# Antibody Fv variants against a DUF1876 domain-containing protein from Catenulisporales

Target sequence: MDLNVKRWRANVFLFEEDGETAATAVLETGANTIHGVGSAKRNPADFDVEGIGDELAAGRALIALGRRLLGITEEDIAQVEGHPVHVSE

Starting Fv, with each chain numbered sequentially: VH: QVQLQQSGPRLVRPSQTLSLTCAISGDSNSIKVYAWSWIRQSPSRGLEWLGRTLVVERPVNDYAVSVKSRITVNPDTSRNQFTLQLNSVTPEDTALYYCARDLSPSGLGSFAYWGQGTLVTVSS VL: QSALTQPASVSGSPGQSITISCTGTSSDIGGYDDVSWYQQHPDKAPKVLLYDVSKRPSGVSSRFSGSKSGNTASLTISGLQAEDQADYHCSSLDHRTRLVFGGGTKLTVL

Structure prediction before any mutation:
């Protein structure tokens, strides 16, 4: 069998405290764990729309996770190659 | 209010395992929601983060590179506590050890709650 | 090993404003907004003053403010008071969410 399938698991956990939704995204790659965090604060003067805080916090956590993963990639490549590299989104 | 109470031996011989316990009171089930860290402080190195455990579904542990080969942080949700084990200690591990909780459930390094500190001396 | 550089000491007179710098790299302060600041009085555990660069926990005076530019974060204390005399520590997370502290800054109030 020439096809290699790897499975990575990402879980996003959401918590609400004091009008702020906080999110933690956890990526498990088998040997490593990578985190991204995000939050969203409701403006009390605007409106109360169900779920917007969750979506924004989770979205920010996932973007933060992606940025850390690319940062790790740059660091790992630079270690092997002996010079700085940049990995674009 | 959340309180962190540390316990464990204050004198450890070289090559032994340093074990400390951090018991959490004032909030039931808080171990499962927050990130919990061990930090130590010495005059020569200042504050030094050692590692953390984050338990939502199951433990996710991260450790400082400097101690990664020797450290284990274990949550115990049934006793609402977590432990530090640091193997093969040397006199360079002499420090004031703290346990700490993050400010926010999603936070990983904004320590709002600290234990009282345990000065551990490693010597013969 | 510490990845963040702070001045060893700073001083100011009551009522003045002072700023403490914390310099890291693109792998921590430059890349992420996970900067925290702690105040530590002698024989006490650190107390968090700021998180996420500039956010204050409930109960922390608005005299404490934070910012960052490039690889350098800054804590500013306005209206200096005698009780502000303490050690100040910064921290950040790296790419793998490992925490790094600065070496600490001793603030003397004259």
């Amino acid at each position: 069998m020439d096809l290699n399938v790897k499975r990575w698991r990402a879980n996003v956990f959401l918590f609400e405290e004091d009008g702020e939704t906080a999110a933690t995204a956890v990526l498990e790659t088998g040997a490593n764990t990578i985190h991204g965090v995000g939050s969203a604060k409701r403006n009390p003067a605007d409106f109360d729309v169900e779920g917007i805080g969750d979506e924004l916090a989770a979205g920010r956590a996932l973007i933060a996770l992606g940025r850390r993963l690319l940062g790790i990639t740059e660091e790992d490549i630079a270690q092997v190659e002996g010079h700085p590299v940049h990995v674009s989104e | 209010q959340v309180q962190l109470q540390q316990s464990g031996p204050r004198l450890v011989r070289p090559s032994q395992t340093l074990s400390l316990t951090c018991a959490i009171s004032g909030d039931s089930n808080s171990i499962k929601v927050y990130a919990w860290s061990w930090i130590r402080q010495s005059p020569s190195r200042g504050l030094e983060w050692l590692g953390r455990t984050l338990v939502v579904e199951r433990p996710v542990n991260d450790y400082a590179v400097s101690v990664k080969s020797r450290i284990t942080v274990n949550p115990d949700t049934s006793r609402n506590q977590f432990t530090l084990q640091l193997n093969s200690v040397t006199p360079e591990d002499t420090a004031l050890y703290y346990c700490a909780r993050d400010l926010s459930p999603s936070g990983l390094g904004s320590f709002a709650y600290w234990g009282q500190g345990t000065l551990v001396t490693v010597s013969s | 090993q510490s990845a963040l550089t702070q001045p060893a000491s700073v001083s100011g007179s009551p009522g003045q404003s002072i700023t403490i710098s914390c310099t890291g790299t693109s792998s921590d302060i430059g890349g992420y907004d996970d900067v925290s600041w702690y105040q530590q009085h002698p024989d006490k555990a650190p107390k968090v003053l700021l998180y996420d660069v500039s956010k204050r926990p409930s109960g922390v005076s608005s005299r404490f403010s934070g910012s960052k530019s490039g690889n350098t974060a800054s804590l500013t204390i306005s209206g200096l008071q005698a009780e502000d005399q303490a050690d100040y520590h910064c921290s950040s997370l790296d790419h793998r969410t490992r925490l790094v502290f600065g070496g600490g800054t001793k603030l003397t109030v004259l």

All structures and binding outcomes here were predicted by computation, and none was measured experimentally.

## CDR-L3 and CDR-H2

Trial 1 put tryptophan in place of light-chain His95, which lay against target Gly71 and Glu75. The modelled interaction got much weaker, and no reliable pose emerged. The larger ring probably could not fit against this helix.

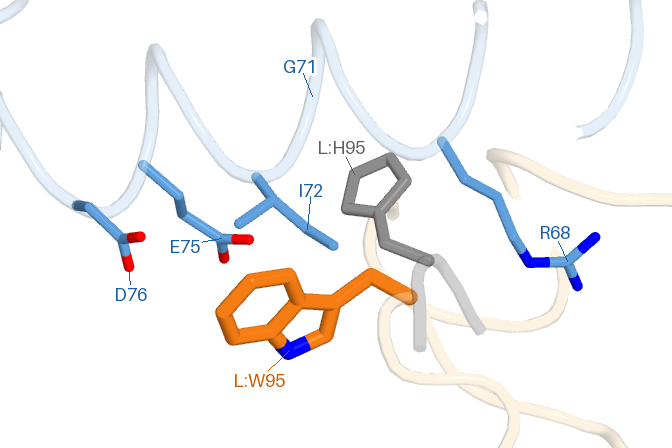
Tryptophan (orange) in place of light-chain His95 (gray), with target Gly71, Ile72 and Glu75 (blue). The close-ups each come from a single predicted structure, whose polar contacts are dashed; the text goes by what most predictions agree on, which may be fewer bonds.

Trial 2 combined methionine in place of heavy-chain Glu57, which formed a salt bridge with target Arg9, and aspartate in place of heavy-chain Ala112, which had no stable contact. Predicted binding fell sharply, leaving the pose uncertain. Losing the charge pair may have mattered, but so may the added aspartate.

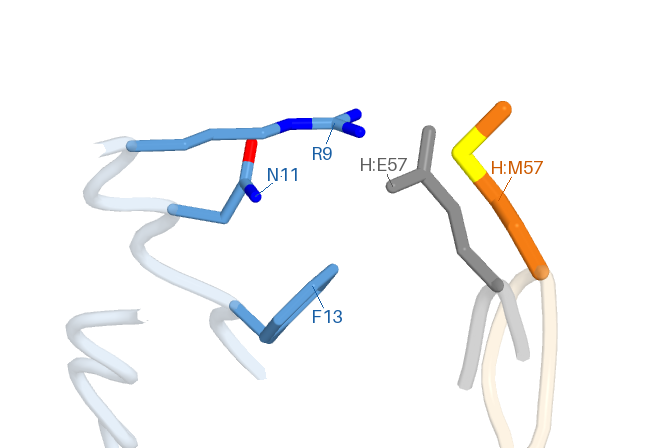
Methionine in place of heavy-chain Glu57, overlaid on the earlier pose with target Arg9, Asn11 and Phe13.

Trial 3 paired alanine in place of heavy-chain Leu54, which grazed target His35, with tryptophan again in place of light-chain His95. The pair was predicted to diminish binding greatly and could not be placed reliably. The tryptophan alone had done similar damage, so the alanine's effect remained unknown.

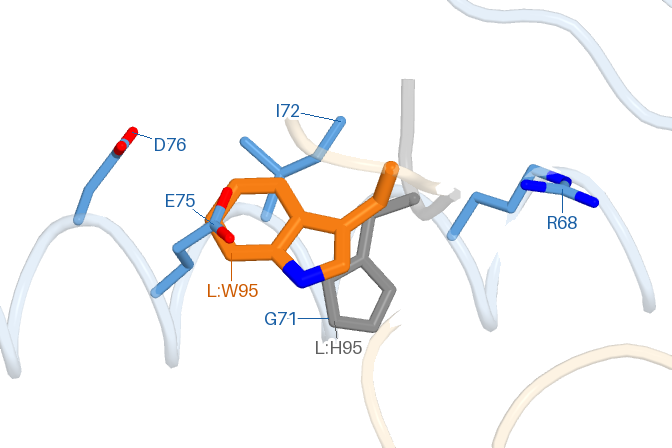
Tryptophan in place of light-chain His95, overlaid on the earlier pose with target Gly71 and Glu75.

Trial 4 put phenylalanine in place of light-chain Leu93, which brushed target Arg68, and glutamine in place of light-chain Thr97, which rested on target His35 and Arg68. The modelled interaction got weaker. Both larger side chains could have crowded the loop, though there was no dependable pose to confirm this.

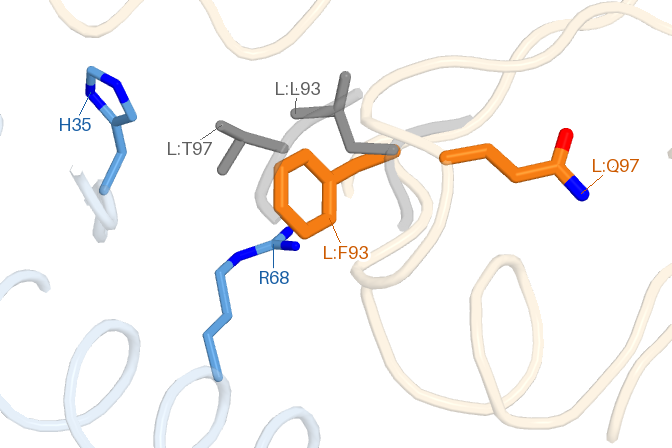
Phenylalanine and glutamine in place of light-chain Leu93 and Thr97, overlaid on the earlier pose with target His35 and Arg68.

Trial 5 tested tyrosine in place of heavy-chain Val33, which touched target Phe15, and glycine in place of light-chain Thr97. Predicted binding hardly changed, so the starting Fv remained the working design. Tyrosine kept the Phe15 contact, glycine scarcely reached target Arg68, and heavy-chain hydrogen bonds to target His35 and Thr24 disappeared. A gain and a loss may have cancelled.

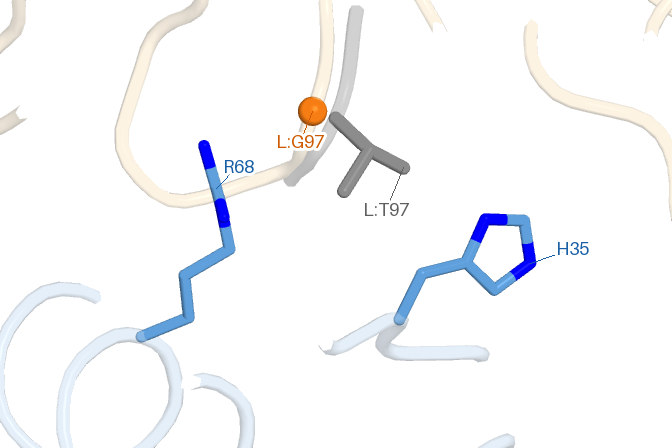
Glycine in place of light-chain Thr97, with target His35 and Arg68.

## The target's strands and the helix around Glu75

Trial 6 introduced isoleucine in place of heavy-chain Val56, which sat against target Phe13, and phenylalanine in place of light-chain Ser27, which just reached target Glu75. The modelled interaction got stronger, and both substitutions entered the working design. Isoleucine spanned target Phe13 and Phe15, while the new ring settled against Glu75. Fuller packing at either site could explain the gain.

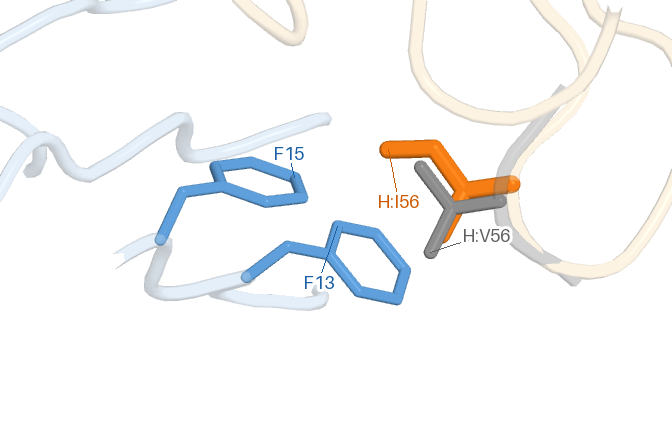
Isoleucine in place of heavy-chain Val56, with target Phe13 and Phe15.

Trial 7 put glutamine in place of light-chain Leu93, still at the fringe of target Arg68. Predicted binding held level, and leucine stayed. A backbone hydrogen bond to Arg68 appeared but apparently brought little net benefit.

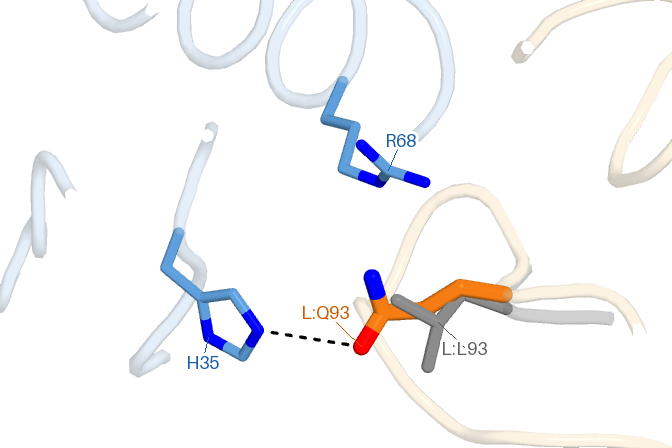
Glutamine in place of light-chain Leu93, with target His35 and Arg68.

Trial 8 returned to tryptophan in place of light-chain His95, which now touched target Gly71 and Ile72 and hydrogen-bonded to target Glu75. The modelled interaction became far weaker, with no trustworthy pose, again suggesting too little room.

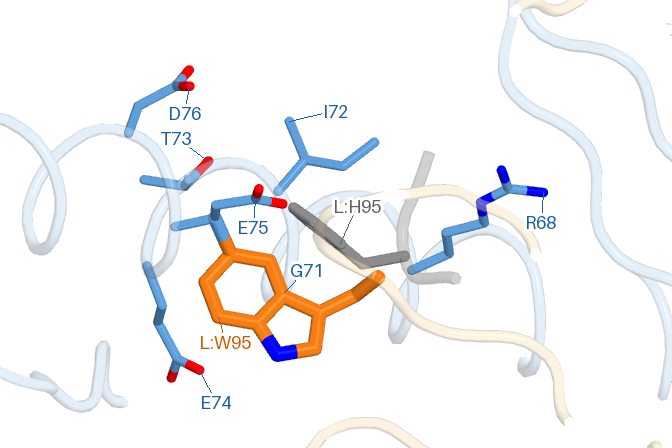
Tryptophan in place of light-chain His95, with target Arg68 and Gly71 through Asp76.

Trial 9 reversed two charges, with lysine in place of heavy-chain Glu57, now against target Phe13, and glutamate in place of light-chain Lys55, which skimmed target Ser39. This was predicted to diminish binding severely, and the pose became uncertain. Both replacements of Glu57 had removed an acid near target Arg9, a plausible cause, but neither was tested alone.

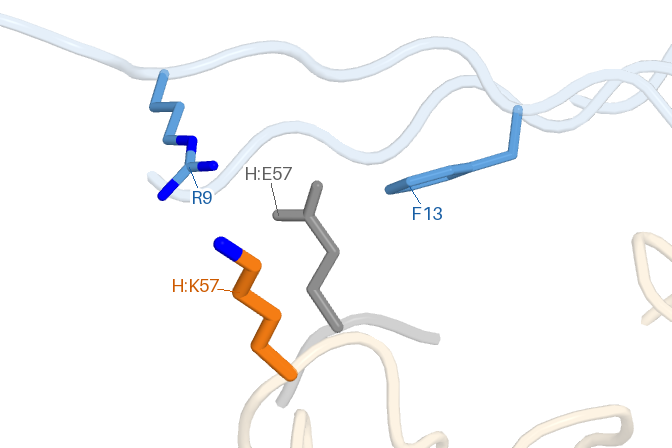
Lysine in place of heavy-chain Glu57, overlaid on the earlier pose with target Arg9 and Phe13.

Trial 10 used histidine in place of heavy-chain Leu108, which leaned on target His35, and asparagine in place of light-chain His95, beside target Gly71, Ile72 and Glu75. The pair was predicted to boost binding, and both were kept. The new histidine met target Val37. Asparagine preserved the hydrogen bond to Glu75 and added one to the Gly71 backbone. A compact amide probably suited the helix, although either substitution could have supplied the gain.

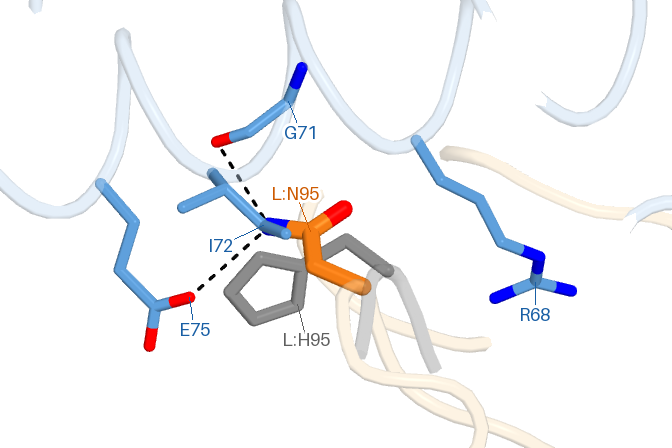
Asparagine in place of light-chain His95, with target Gly71, Ile72 and Glu75.

## CDR-H1 and CDR-H3

Trial 11 combined lysine in place of heavy-chain Tyr34, which lacked a lasting target contact, with glutamine in place of heavy-chain Ser106, which grazed target Ala22 and Val37. The modelled interaction got much weaker and yielded no clear pose. The tyrosine may have supported the loops, or glutamine may have been too long.

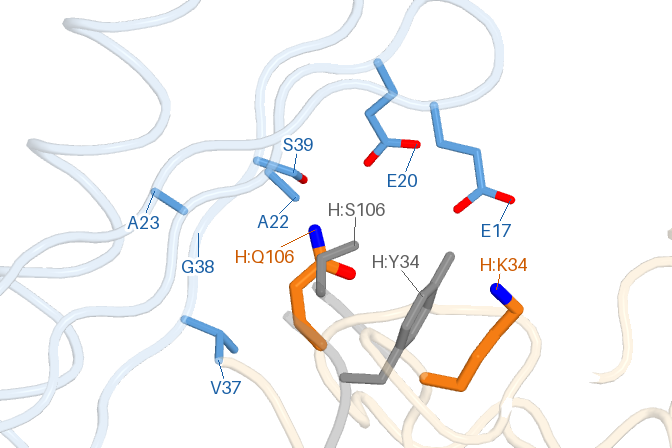
Lysine and glutamine in place of heavy-chain Tyr34 and Ser106, with target Glu17, Ala22 and Val37.

Trial 12 tested only tyrosine in place of heavy-chain Val33, which contacted target Phe15. The modelled interaction got stronger, and tyrosine joined the working design. Its ring lay on target Phe13. Elsewhere some packing was lost, but heavy-chain Ser104 gained a hydrogen bond to target Glu17, and heavy-chain Asn61 a backbone one to target Thr33. Aromatic packing and these adjustments probably helped. In trial 5, the accompanying glycine or the different background may have masked the benefit.

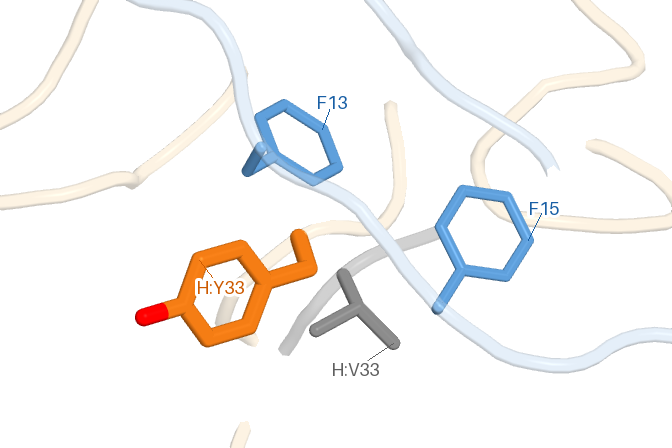
Tyrosine in place of heavy-chain Val33, with target Phe13 and Phe15.

## Around target Glu17, Arg68 and Thr33

Trial 13 put arginine in place of heavy-chain Ser104, the partner of target Glu17, and glutamine in place of light-chain Tyr32, which lay against target Arg68. Predicted binding declined. Glutamine touched target Ala64 and Arg68, but arginine found no steady partner, despite a charge complementary to Glu17. Losing either the serine's hydrogen bond or the tyrosine's ring could have been responsible.

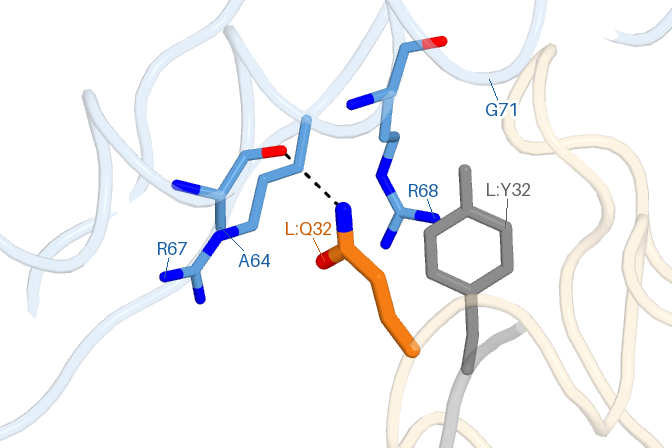
Glutamine in place of light-chain Tyr32, with target Ala64 and Arg68.

Trial 14 isolated that Arg68 contact, with lysine in place of light-chain Tyr32. The modelled interaction got weaker. Lysine still touched target Arg68 but brought two positive charges together. An aromatic ring, which glutamine also lacked, probably made a better partner for the arginine.

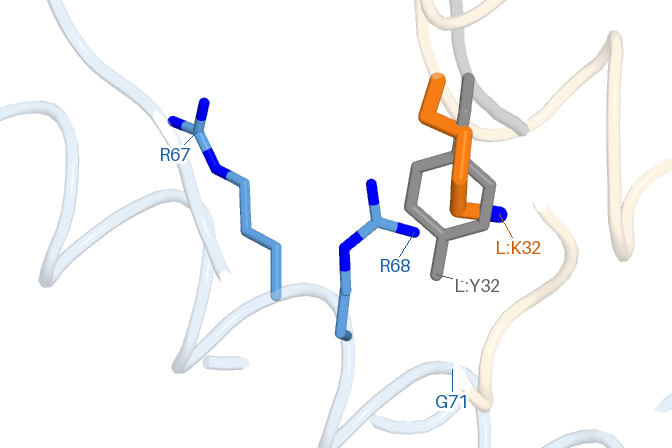
Lysine in place of light-chain Tyr32, with target Arg67, Arg68 and Gly71.

Trial 15 paired proline in place of heavy-chain Ser104, bonded to target Glu17, with serine in place of light-chain Phe27, which rested on target Glu75. Together they were predicted to diminish binding. Proline traded the hydrogen bond for contact with target Phe15, and serine hardly reached Glu75. Either loss could account for the result.

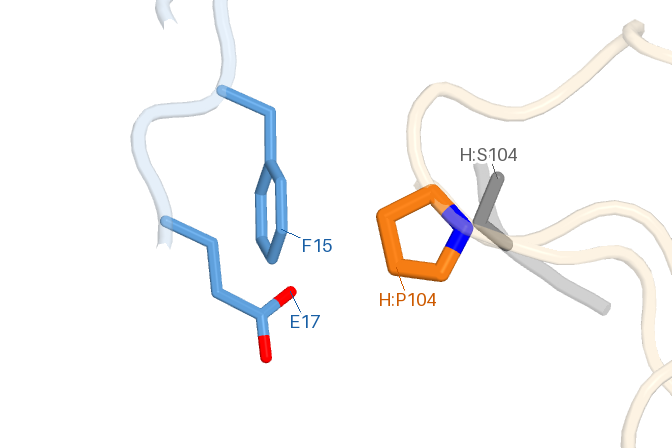
Proline in place of heavy-chain Ser104, with target Phe15 and Glu17.

Trial 16 introduced tyrosine in place of the same heavy-chain Ser104 and glutamate in place of light-chain Asp34, which formed a salt bridge with target Arg68. A weaker modelled interaction followed. Glutamate kept the bridge, whereas tyrosine made no stable contact. All three variants replacing Ser104 lost its bond to target Glu17, along with backbone hydrogen bonds to target Thr24 and Thr33. This suggested that serine helped seat the heavy chain, though it was never changed alone.

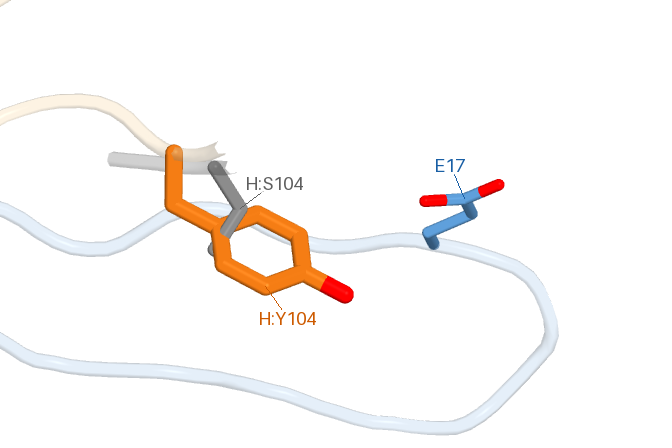
Tyrosine in place of heavy-chain Ser104, with target Glu17.

Trial 17 put tyrosine in place of heavy-chain Asn61, whose backbone hydrogen-bonded to target Thr33. Predicted binding was essentially unchanged, and asparagine stayed. The bond survived, presumably because it did not depend on the side chain.

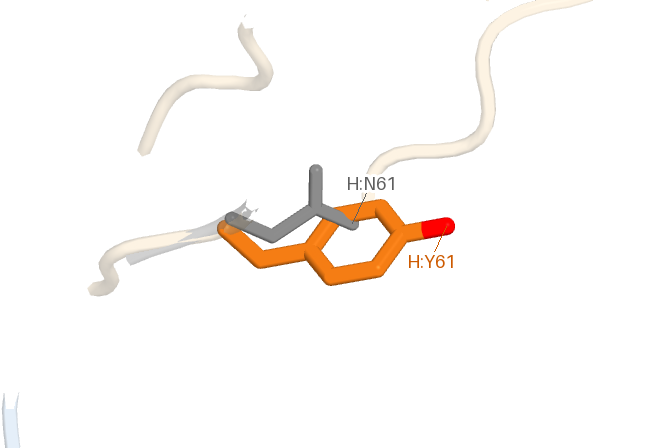
Tyrosine in place of heavy-chain Asn61, with no target residue near enough to draw.

## The whole interface

The best design came from trial 12 and was predicted to bind far more strongly than the starting Fv. It carried heavy-chain Tyr33, Ile56 and His108, and light-chain Phe27 and Asn95.

Final sequence: VH: QVQLQQSGPRLVRPSQTLSLTCAISGDSNSIKYYAWSWIRQSPSRGLEWLGRTLVIERPVNDYAVSVKSRITVNPDTSRNQFTLQLNSVTPEDTALYYCARDLSPSGHGSFAYWGQGTLVTVSS VL: QSALTQPASVSGSPGQSITISCTGTSFDIGGYDDVSWYQQHPDKAPKVLLYDVSKRPSGVSSRFSGSKSGNTASLTISGLQAEDQADYHCSSLDNRTRLVFGGGTKLTVL

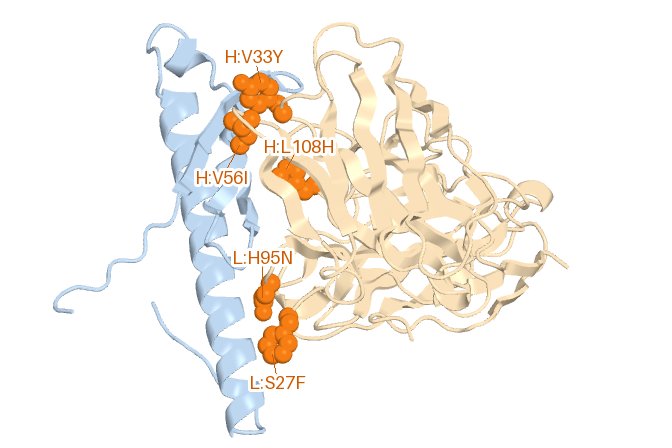
The final complex, with the target pale blue, the binder pale orange and side chains that differ from the start as orange spheres.

On the target's strands, the predictions favored aromatic and hydrophobic side chains, with heavy-chain Tyr33, Ile56, Val60 and Pro105 covering target Phe13, Phe15 and Val26. Polar contacts bordered this patch. The small heavy-chain Ser104 and Ser106 hydrogen-bonded to target Glu17, heavy-chain His108 now did so to target His35, and heavy-chain Arg58 paired with target Glu28.

Along the helix, they favored a compact hydrogen-bonding residue at light-chain position 95 and complementary charges, with light-chain Asp34 facing target Arg68 and light-chain Arg96 facing target Glu75 and Asp76. The rings of light-chain Tyr32 and Phe27 added packing against target Arg68 and Glu75, respectively.

The predictions argued most clearly against tryptophan at light-chain position 95 and lysine at light-chain position 32. Less certainly, because the substitutions came in pairs, they also disfavored replacing heavy-chain Tyr34, Glu57, Ser104 or Ser106, or enlarging light-chain Leu93 and Thr97 together.